Side-chain replacements in a minibinder against a DUF1579 domain-containing protein

The target is a DUF1579 domain-containing protein from Alkalilimnicola.

Target sequence: MTEKSNKPGDMPEWLLGAWRLQRAEPGVQILPGTGMEFRRDGKLCYRIPMEEEVHIFELEYEIEGDWLRTQHDPADHAQAVRFCLAEDGSLELDFNGTRAWFRREGLH

Starting binder sequence: QRRVYYYSGLLDEPSEEVRKKALEIARRILREAREEGLTLEEVFRRLRSRLRSLDEGSDYVVKYAIRMLRVLSFDAGFWARARQ

The predicted pose of the binder on its target:
């Protein structure tokens, strides 16, 4: 029993699915209507709506403890942010002391 | 009705020259926006005009600069770095 890993993989199941920006603290610059969809295959779809267009970027993501790591090679971008499920059910991302909250989009 | 553009991380990569130029442009735009106190909404609203004023963009370079700008803007720590 003690030698078996019964932990789910590093991915918390509650993270999977689609989220929509609800609010952010001053200093966080995320476009209104921005969404994130966490997929089981390790892809994060970062959805950015504009007036007549929606742009969806596939990023790679990994979970390590309470850290979310994202990577996008074409932009030489890698980022790690602390994440948690807030008491009101929102996804909280902490960008080095400045936070944003995403509400789950739609029903499962 | 909105058009949907989907970008995978590995498909249709630009030449290294185009990629580096687009990335440099995107980083410069974000840095200038932070210094001017612009919101990202203001940056993206003006993006095409701003790229033309820089005289650096073919449509191809503009496409990738916009892609990179959106990804880099996800790094909210960039916007907060002046407080550290």
């Amino acid at each position: 029993m003690t030698e078996k890993s019964n932990k789910p993989g590093d991915m918390p199941e509650w993270l999977l699915g689609a989220w929509r920006l609800q609010r952010a603290e001053p200093g966080v610059q995320i476009l209104p209507g921005t969404g994130m969809e966490f997929r089981r295959d390790g892809k994060l779809c970062y959805r950015i709506p504009m007036e007549e267009e929606v742009h969806i970027f596939e990023l790679e993501y990994e979970i390590e403890g309470d850290w979310l790591r994202t990577q996008h090679d074409p932009a030489d971008h890698a980022q790690a942010v602390r994440f948690c499920l807030a008491e009101d059910g929102s996804l909280e991302l902490d960008f080095n002391g400045t936070r944003a909250w995403f509400r789950r989009e739609g029903l499962h | 009705q909105r058009r949907v553009y989907y970008y995978s991380g590995l498909l249709d990569e630009p030449s290294e020259e185009v990629r580096k130029k687009a990335l440099e442009i995107a980083r410069r735009i974000l840095r200038e926006a932070r210094e001017e106190g612009l919101t990202l909404e203001e940056v993206f609203r003006r993006l095409r005009s701003r790229l033309r004023s820089l005289d650096e963009g073919s449509d191809y370079v503009v496409k990738y600069a916009i892609r990179m700008l959106r990804v880099l803007s996800f790094d909210a720590g960039f916007w907060a770095r002046a407080r550290q």

All structures and binding effects described here come from computation rather than measurement.

The first variant combines the binder replacements E41D and R70E, and comes out behind the starting baseline in the prediction. R70, in the third helix, lies against the target's I48, H55 and F57, whereas E41 is peripheral. A carboxylate may suit that largely nonpolar patch poorly, but the variant cannot be placed reliably on the target.

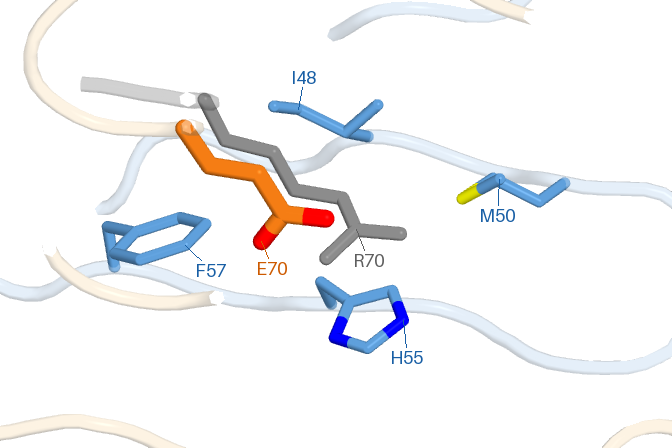
R70E near target I48, M50, H55 and F57, with the old side chain gray, the new one orange and target residues blue. Dashes in these pictures mark polar contacts in a single prediction; the text follows the consensus of the predictions, so the two can differ.

Together, R3H, Y7V and R27N are predicted to weaken binding greatly. The backbones of R3 and Y7 pair with a target strand, and the Y7 side chain hydrogen-bonds to target H55 and meets F57. Valine lacks both the ring and the hydroxyl, a plausible cost, although no dependable model of the complex emerges.

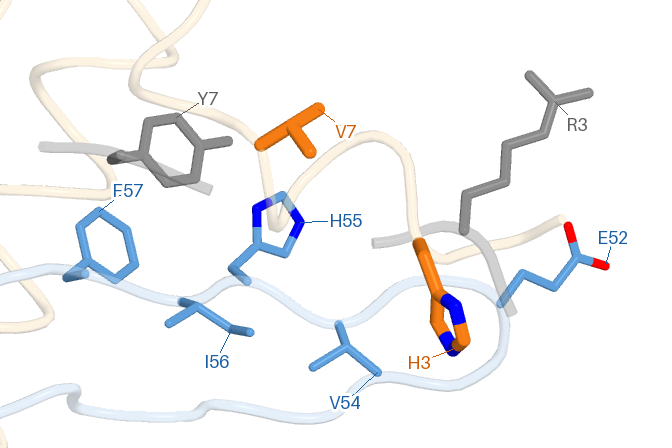
Y7V and R3H, laid onto the baseline pose, near target E52, V54, H55, I56 and F57.

The combination of R19I, R27M and S73F is predicted to be deleterious. R19, in the first helix, forms a salt bridge with target D76 and a hydrogen bond to the backbone of P74, neither of which an isoleucine side chain can supply. The other replaced residues only graze the target, and the variant's placement is uncertain.

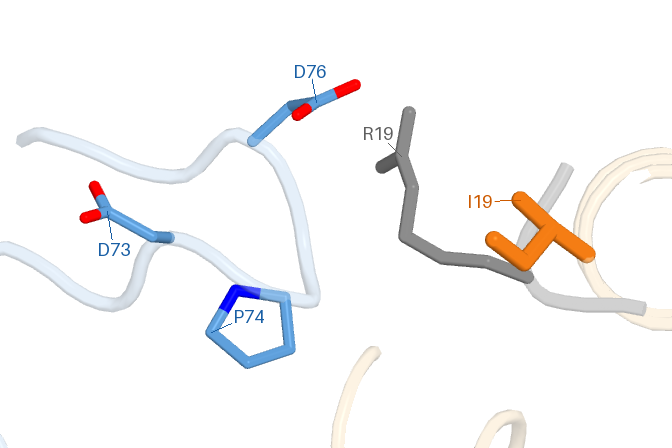
R19I, laid onto the baseline pose, near target D73, P74 and D76.

Pairing L72H with G77K is predicted to diminish binding. In the third helix L72 rests against target H77, while the binder's G77 only skirts target F95. Both replacements add polarity, but without a reliable pose the cause remains open.

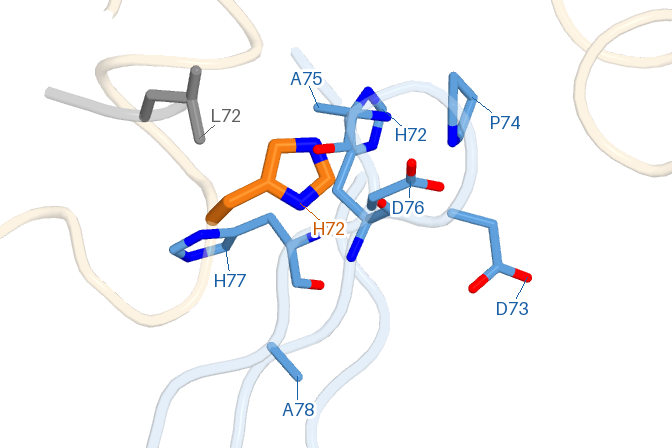
L72H, laid onto the baseline pose, beside target residues H72 through A78.

With R70L and A76G, the binder comes out ahead in the prediction, and both replacements enter the baseline. Leucine keeps arginine's contacts with target H55 and F57 without bringing a charge to those rings, which may suit them better. Glycine gives up alanine's contact with target F95, and elsewhere the binder's R48 gains a salt bridge to target E53. Neither replacement can be credited alone.

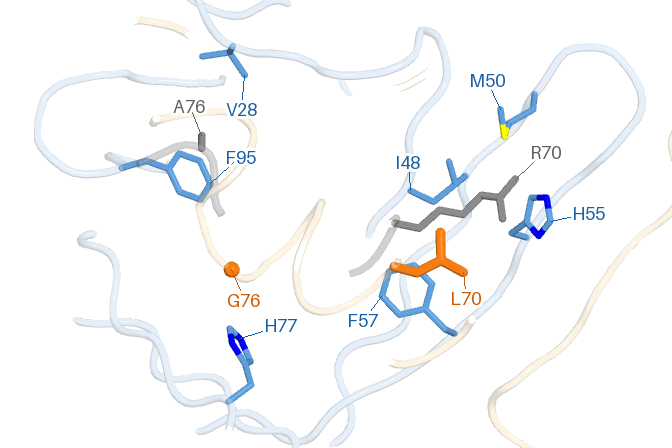
R70L and A76G near target V28, I48, M50, H55, F57, H77 and F95.

Y6L with L70V is predicted to be highly damaging. Leucine at strand position 6 preserves the contact with target I56. Valine at 70 keeps target F57 but trades H55 for Y46 and I48, so the shorter, β-branched side chain may seat the helix less well.

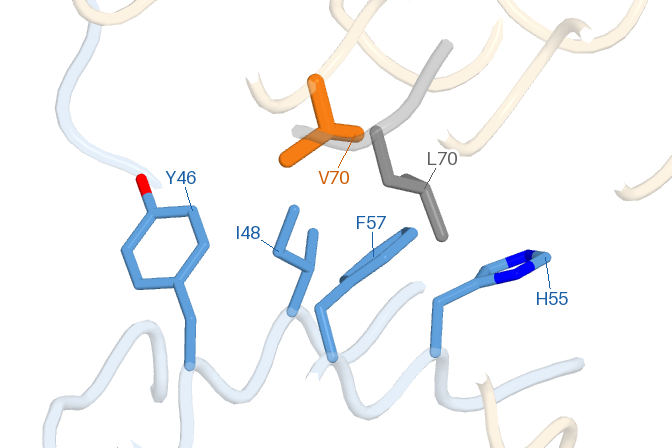
L70V near target Y46, I48, H55 and F57.

A variant carrying R19S, R67P and F74L falls behind in the prediction. Serine loses the salt bridge to target D76 and the hydrogen bond to P74. Proline abandons R67's hydrogen bond to the backbone of target E58 and may strain the third helix. L74 keeps target F57 but exchanges L31 and I48 for Y46.

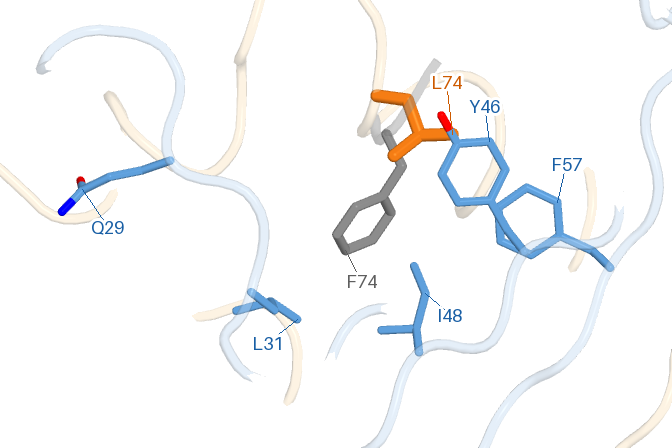
F74L near target Q29, L31, Y46, I48 and F57.

V4I, F74V and R83N are jointly predicted to strengthen binding, and all are carried forward. Strand position 4 stays against target I56, while the tail loses R83's contact with target G27. V74 retains target I48 and F57 and meets Y46 instead of L31. This hydrophobic site seems not to require an aromatic ring, although the gain cannot be assigned to valine alone.

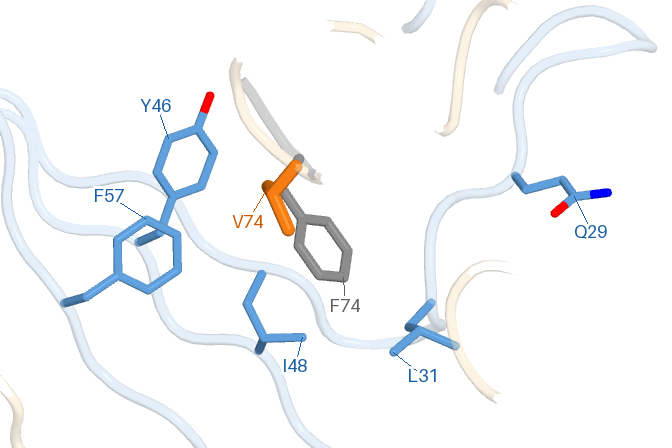
F74V near target Q29, L31, Y46, I48 and F57.

The prediction puts Y5F, R48L and L70E far behind the new baseline. F5 preserves tyrosine's contacts and strand pairing, but L48 forfeits the salt bridge to target E53. The glutamate at 70 leaves target H55 and F57 to hydrogen-bond with target T70, and the binder shifts. The loss of the charge pair or of the hydrophobic contact could be responsible.

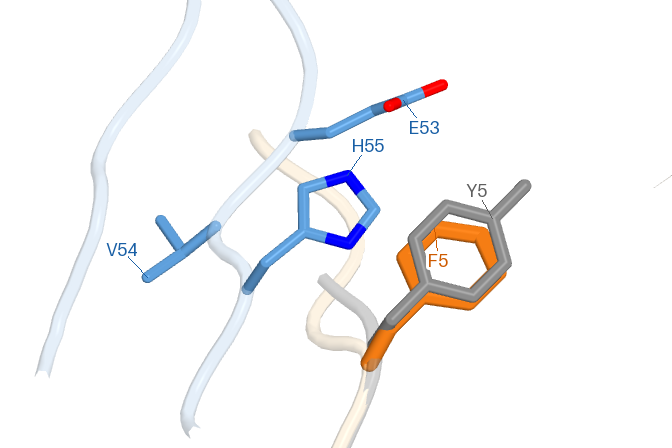
Y5F near target E53, V54 and H55.

Combining Y5F with L70V and A80S is predicted to weaken binding sharply. In the baseline, Y5 lies along target E53 and H55, L70 covers H55 and F57, and A80 is marginal. The variant has no trustworthy pose, but L70V recurs from an earlier large loss, casting suspicion on it.

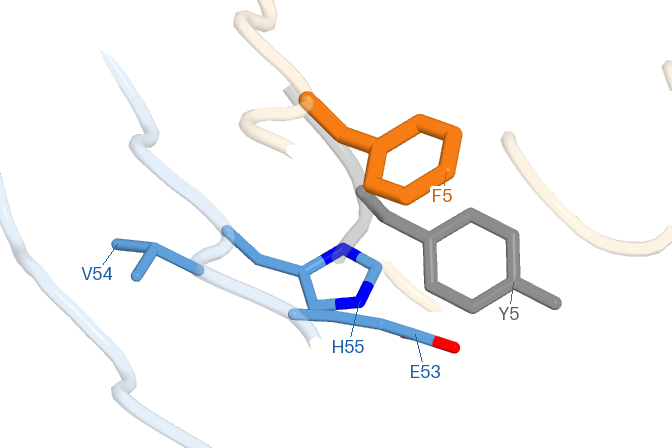
Y5F, in this combination, beside target E53, V54 and H55.

R3E, L70A and D75P together are predicted to be strongly deleterious. E3 retains the backbone pairing with target E52 and V54, whereas A70 reaches F57 but no longer H55. Proline removes D75's hydrogen bonds to target Y46, T70 and H77, offering only nonpolar contact with I30, Y46 and F95. The pose shifts, perhaps because the third helix has lost its anchoring.

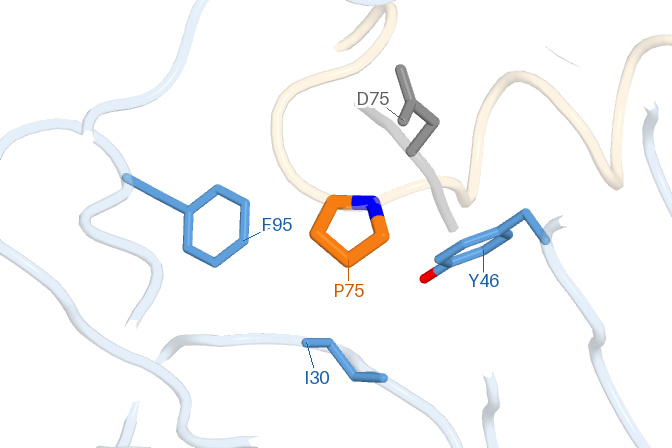
D75P near target I30, Y46 and F95, with the old binder laid onto the new pose.

The pair R2Y and Y6L is predicted to be neutral, and the baseline stands. Tyrosine drops R2's hydrogen bond to the backbone of target M50, but also removes a positive charge near target R47, so the effects may cancel. L6 loses steady contact with target I56. Tolerance of Y6L here points toward L70V as the cause of their earlier joint loss.

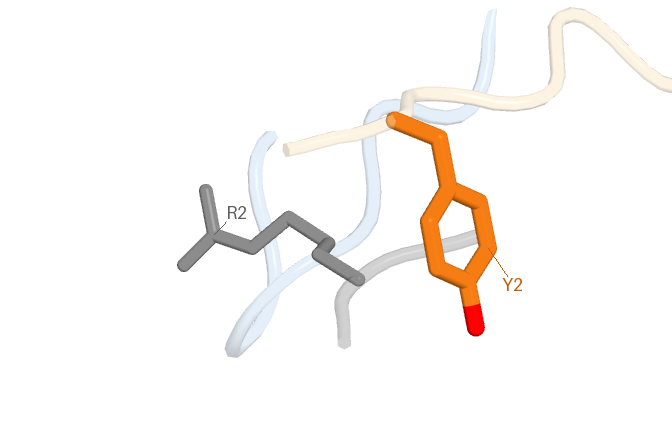
R2Y, with the old binder laid onto the new pose and no target residue close enough to be drawn.

On its own, A80K is predicted to diminish binding greatly. This loop alanine only brushes target G27 and T98, whereas lysine presses against G27 and hydrogen-bonds to T98. Elsewhere, the binder's R67 loses its hydrogen bond to target E58, and its D75 loses close packing with target Y46. Accommodating the long side chain may disturb more valuable interactions.

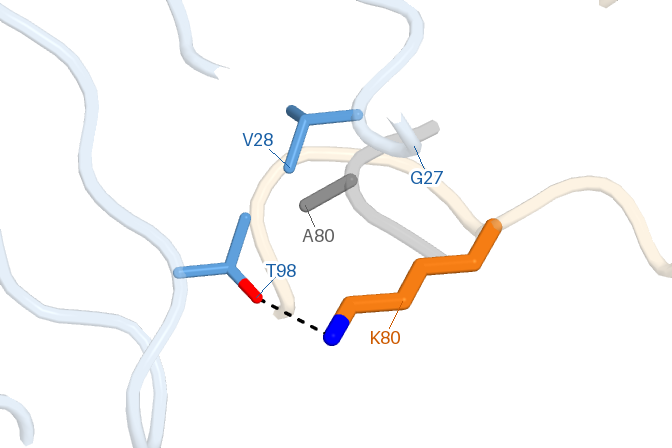
A80K near target G27, V28 and T98, with the old binder laid onto the new pose.

The single replacement A82R is predicted to boost binding and joins the baseline. Like alanine, the arginine only grazes target G27, so local contacts do not explain the gain. In the second helix, L40, E41 and R48 gain contact with target M50, E51 and E52, respectively, which may reflect an indirect effect.

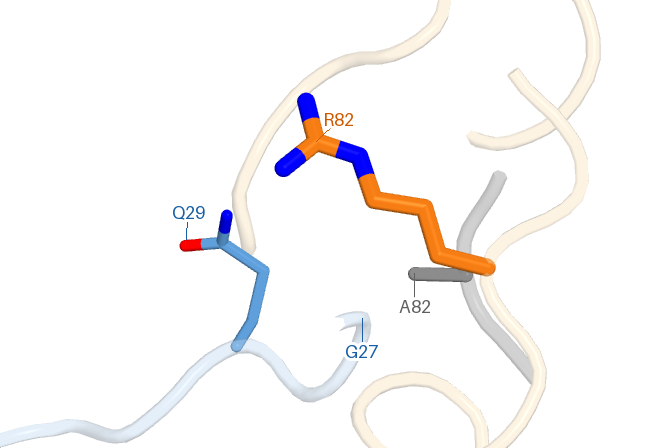
A82R near target G27 and Q29.

M68V alone comes out far behind in the prediction. From the third helix, methionine spans P74 and A75 in a target loop, while valine reaches only A75. The binder's R27 also loses its salt bridge to target D76. A long, flexible side chain probably fits this loop better than a short, branched one.

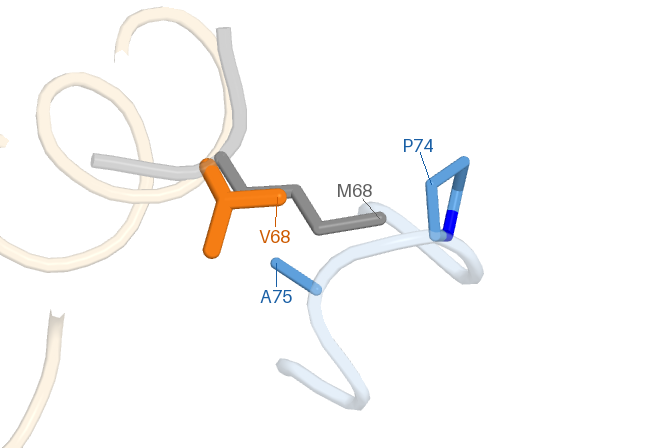
M68V beside target P74 and A75.

D75M is predicted to be severely damaging. The aspartate hydrogen-bonds to target Y46, T70 and H77, and its backbone bonds to Q79. Methionine retains only nonpolar contact with Y46, and the binder shifts. Because the replacement stands alone, it supports the inference that this polar network holds the helix in place.

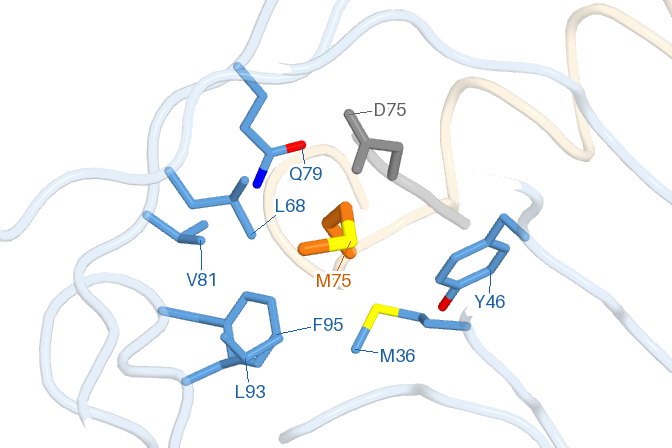
D75M near target M36, Y46, L68, Q79, V81, L93 and F95.

The best design overall carries V4I, R70L, F74V, A76G, A82R and R83N. It comes out far ahead of the starting binder in the prediction, with a confidently modelled interface.

Final binder sequence: QRRIYYYSGLLDEPSEEVRKKALEIARRILREAREEGLTLEEVFRRLRSRLRSLDEGSDYVVKYAIRMLLVLSVDGGFWARRNQ

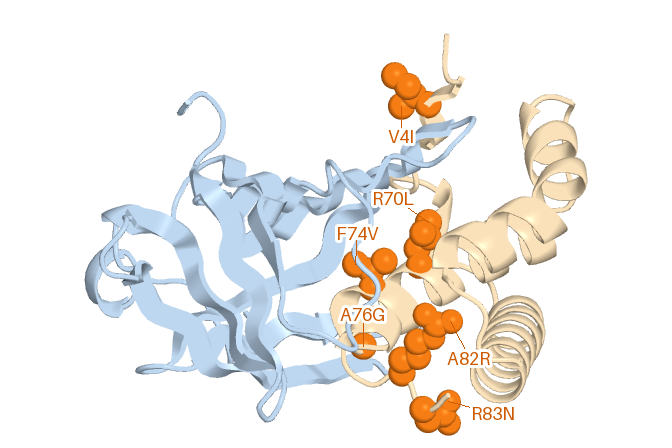
The final complex, with the target pale blue, the binder pale orange and side chains that differ from the start as orange spheres.

The predictions favor a binder that pairs its backbone with target E52, V54 and I56, sets Y7 against H55 and F57, and lays a helix alongside. On that helix, the clearest preferences are for aspartate at 75, bonding to target Y46, T70 and H77, and methionine at 68, spanning target P74 and A75. Evidence from combined replacements favors leucine at 70 and a compact hydrophobic residue at 74, over the patch formed by target Y46, I48, H55 and F57. It also supports keeping arginines at binder positions 19 and 48, opposite target D76 and E52/E53. Arginine is favored at 82 for unclear reasons, while positions 2 and 6 appear more permissive. The predictions argue against nonpolar residues at 75, valine at 68, charged or shorter side chains at 70, and lysine in place of the small alanine at 80.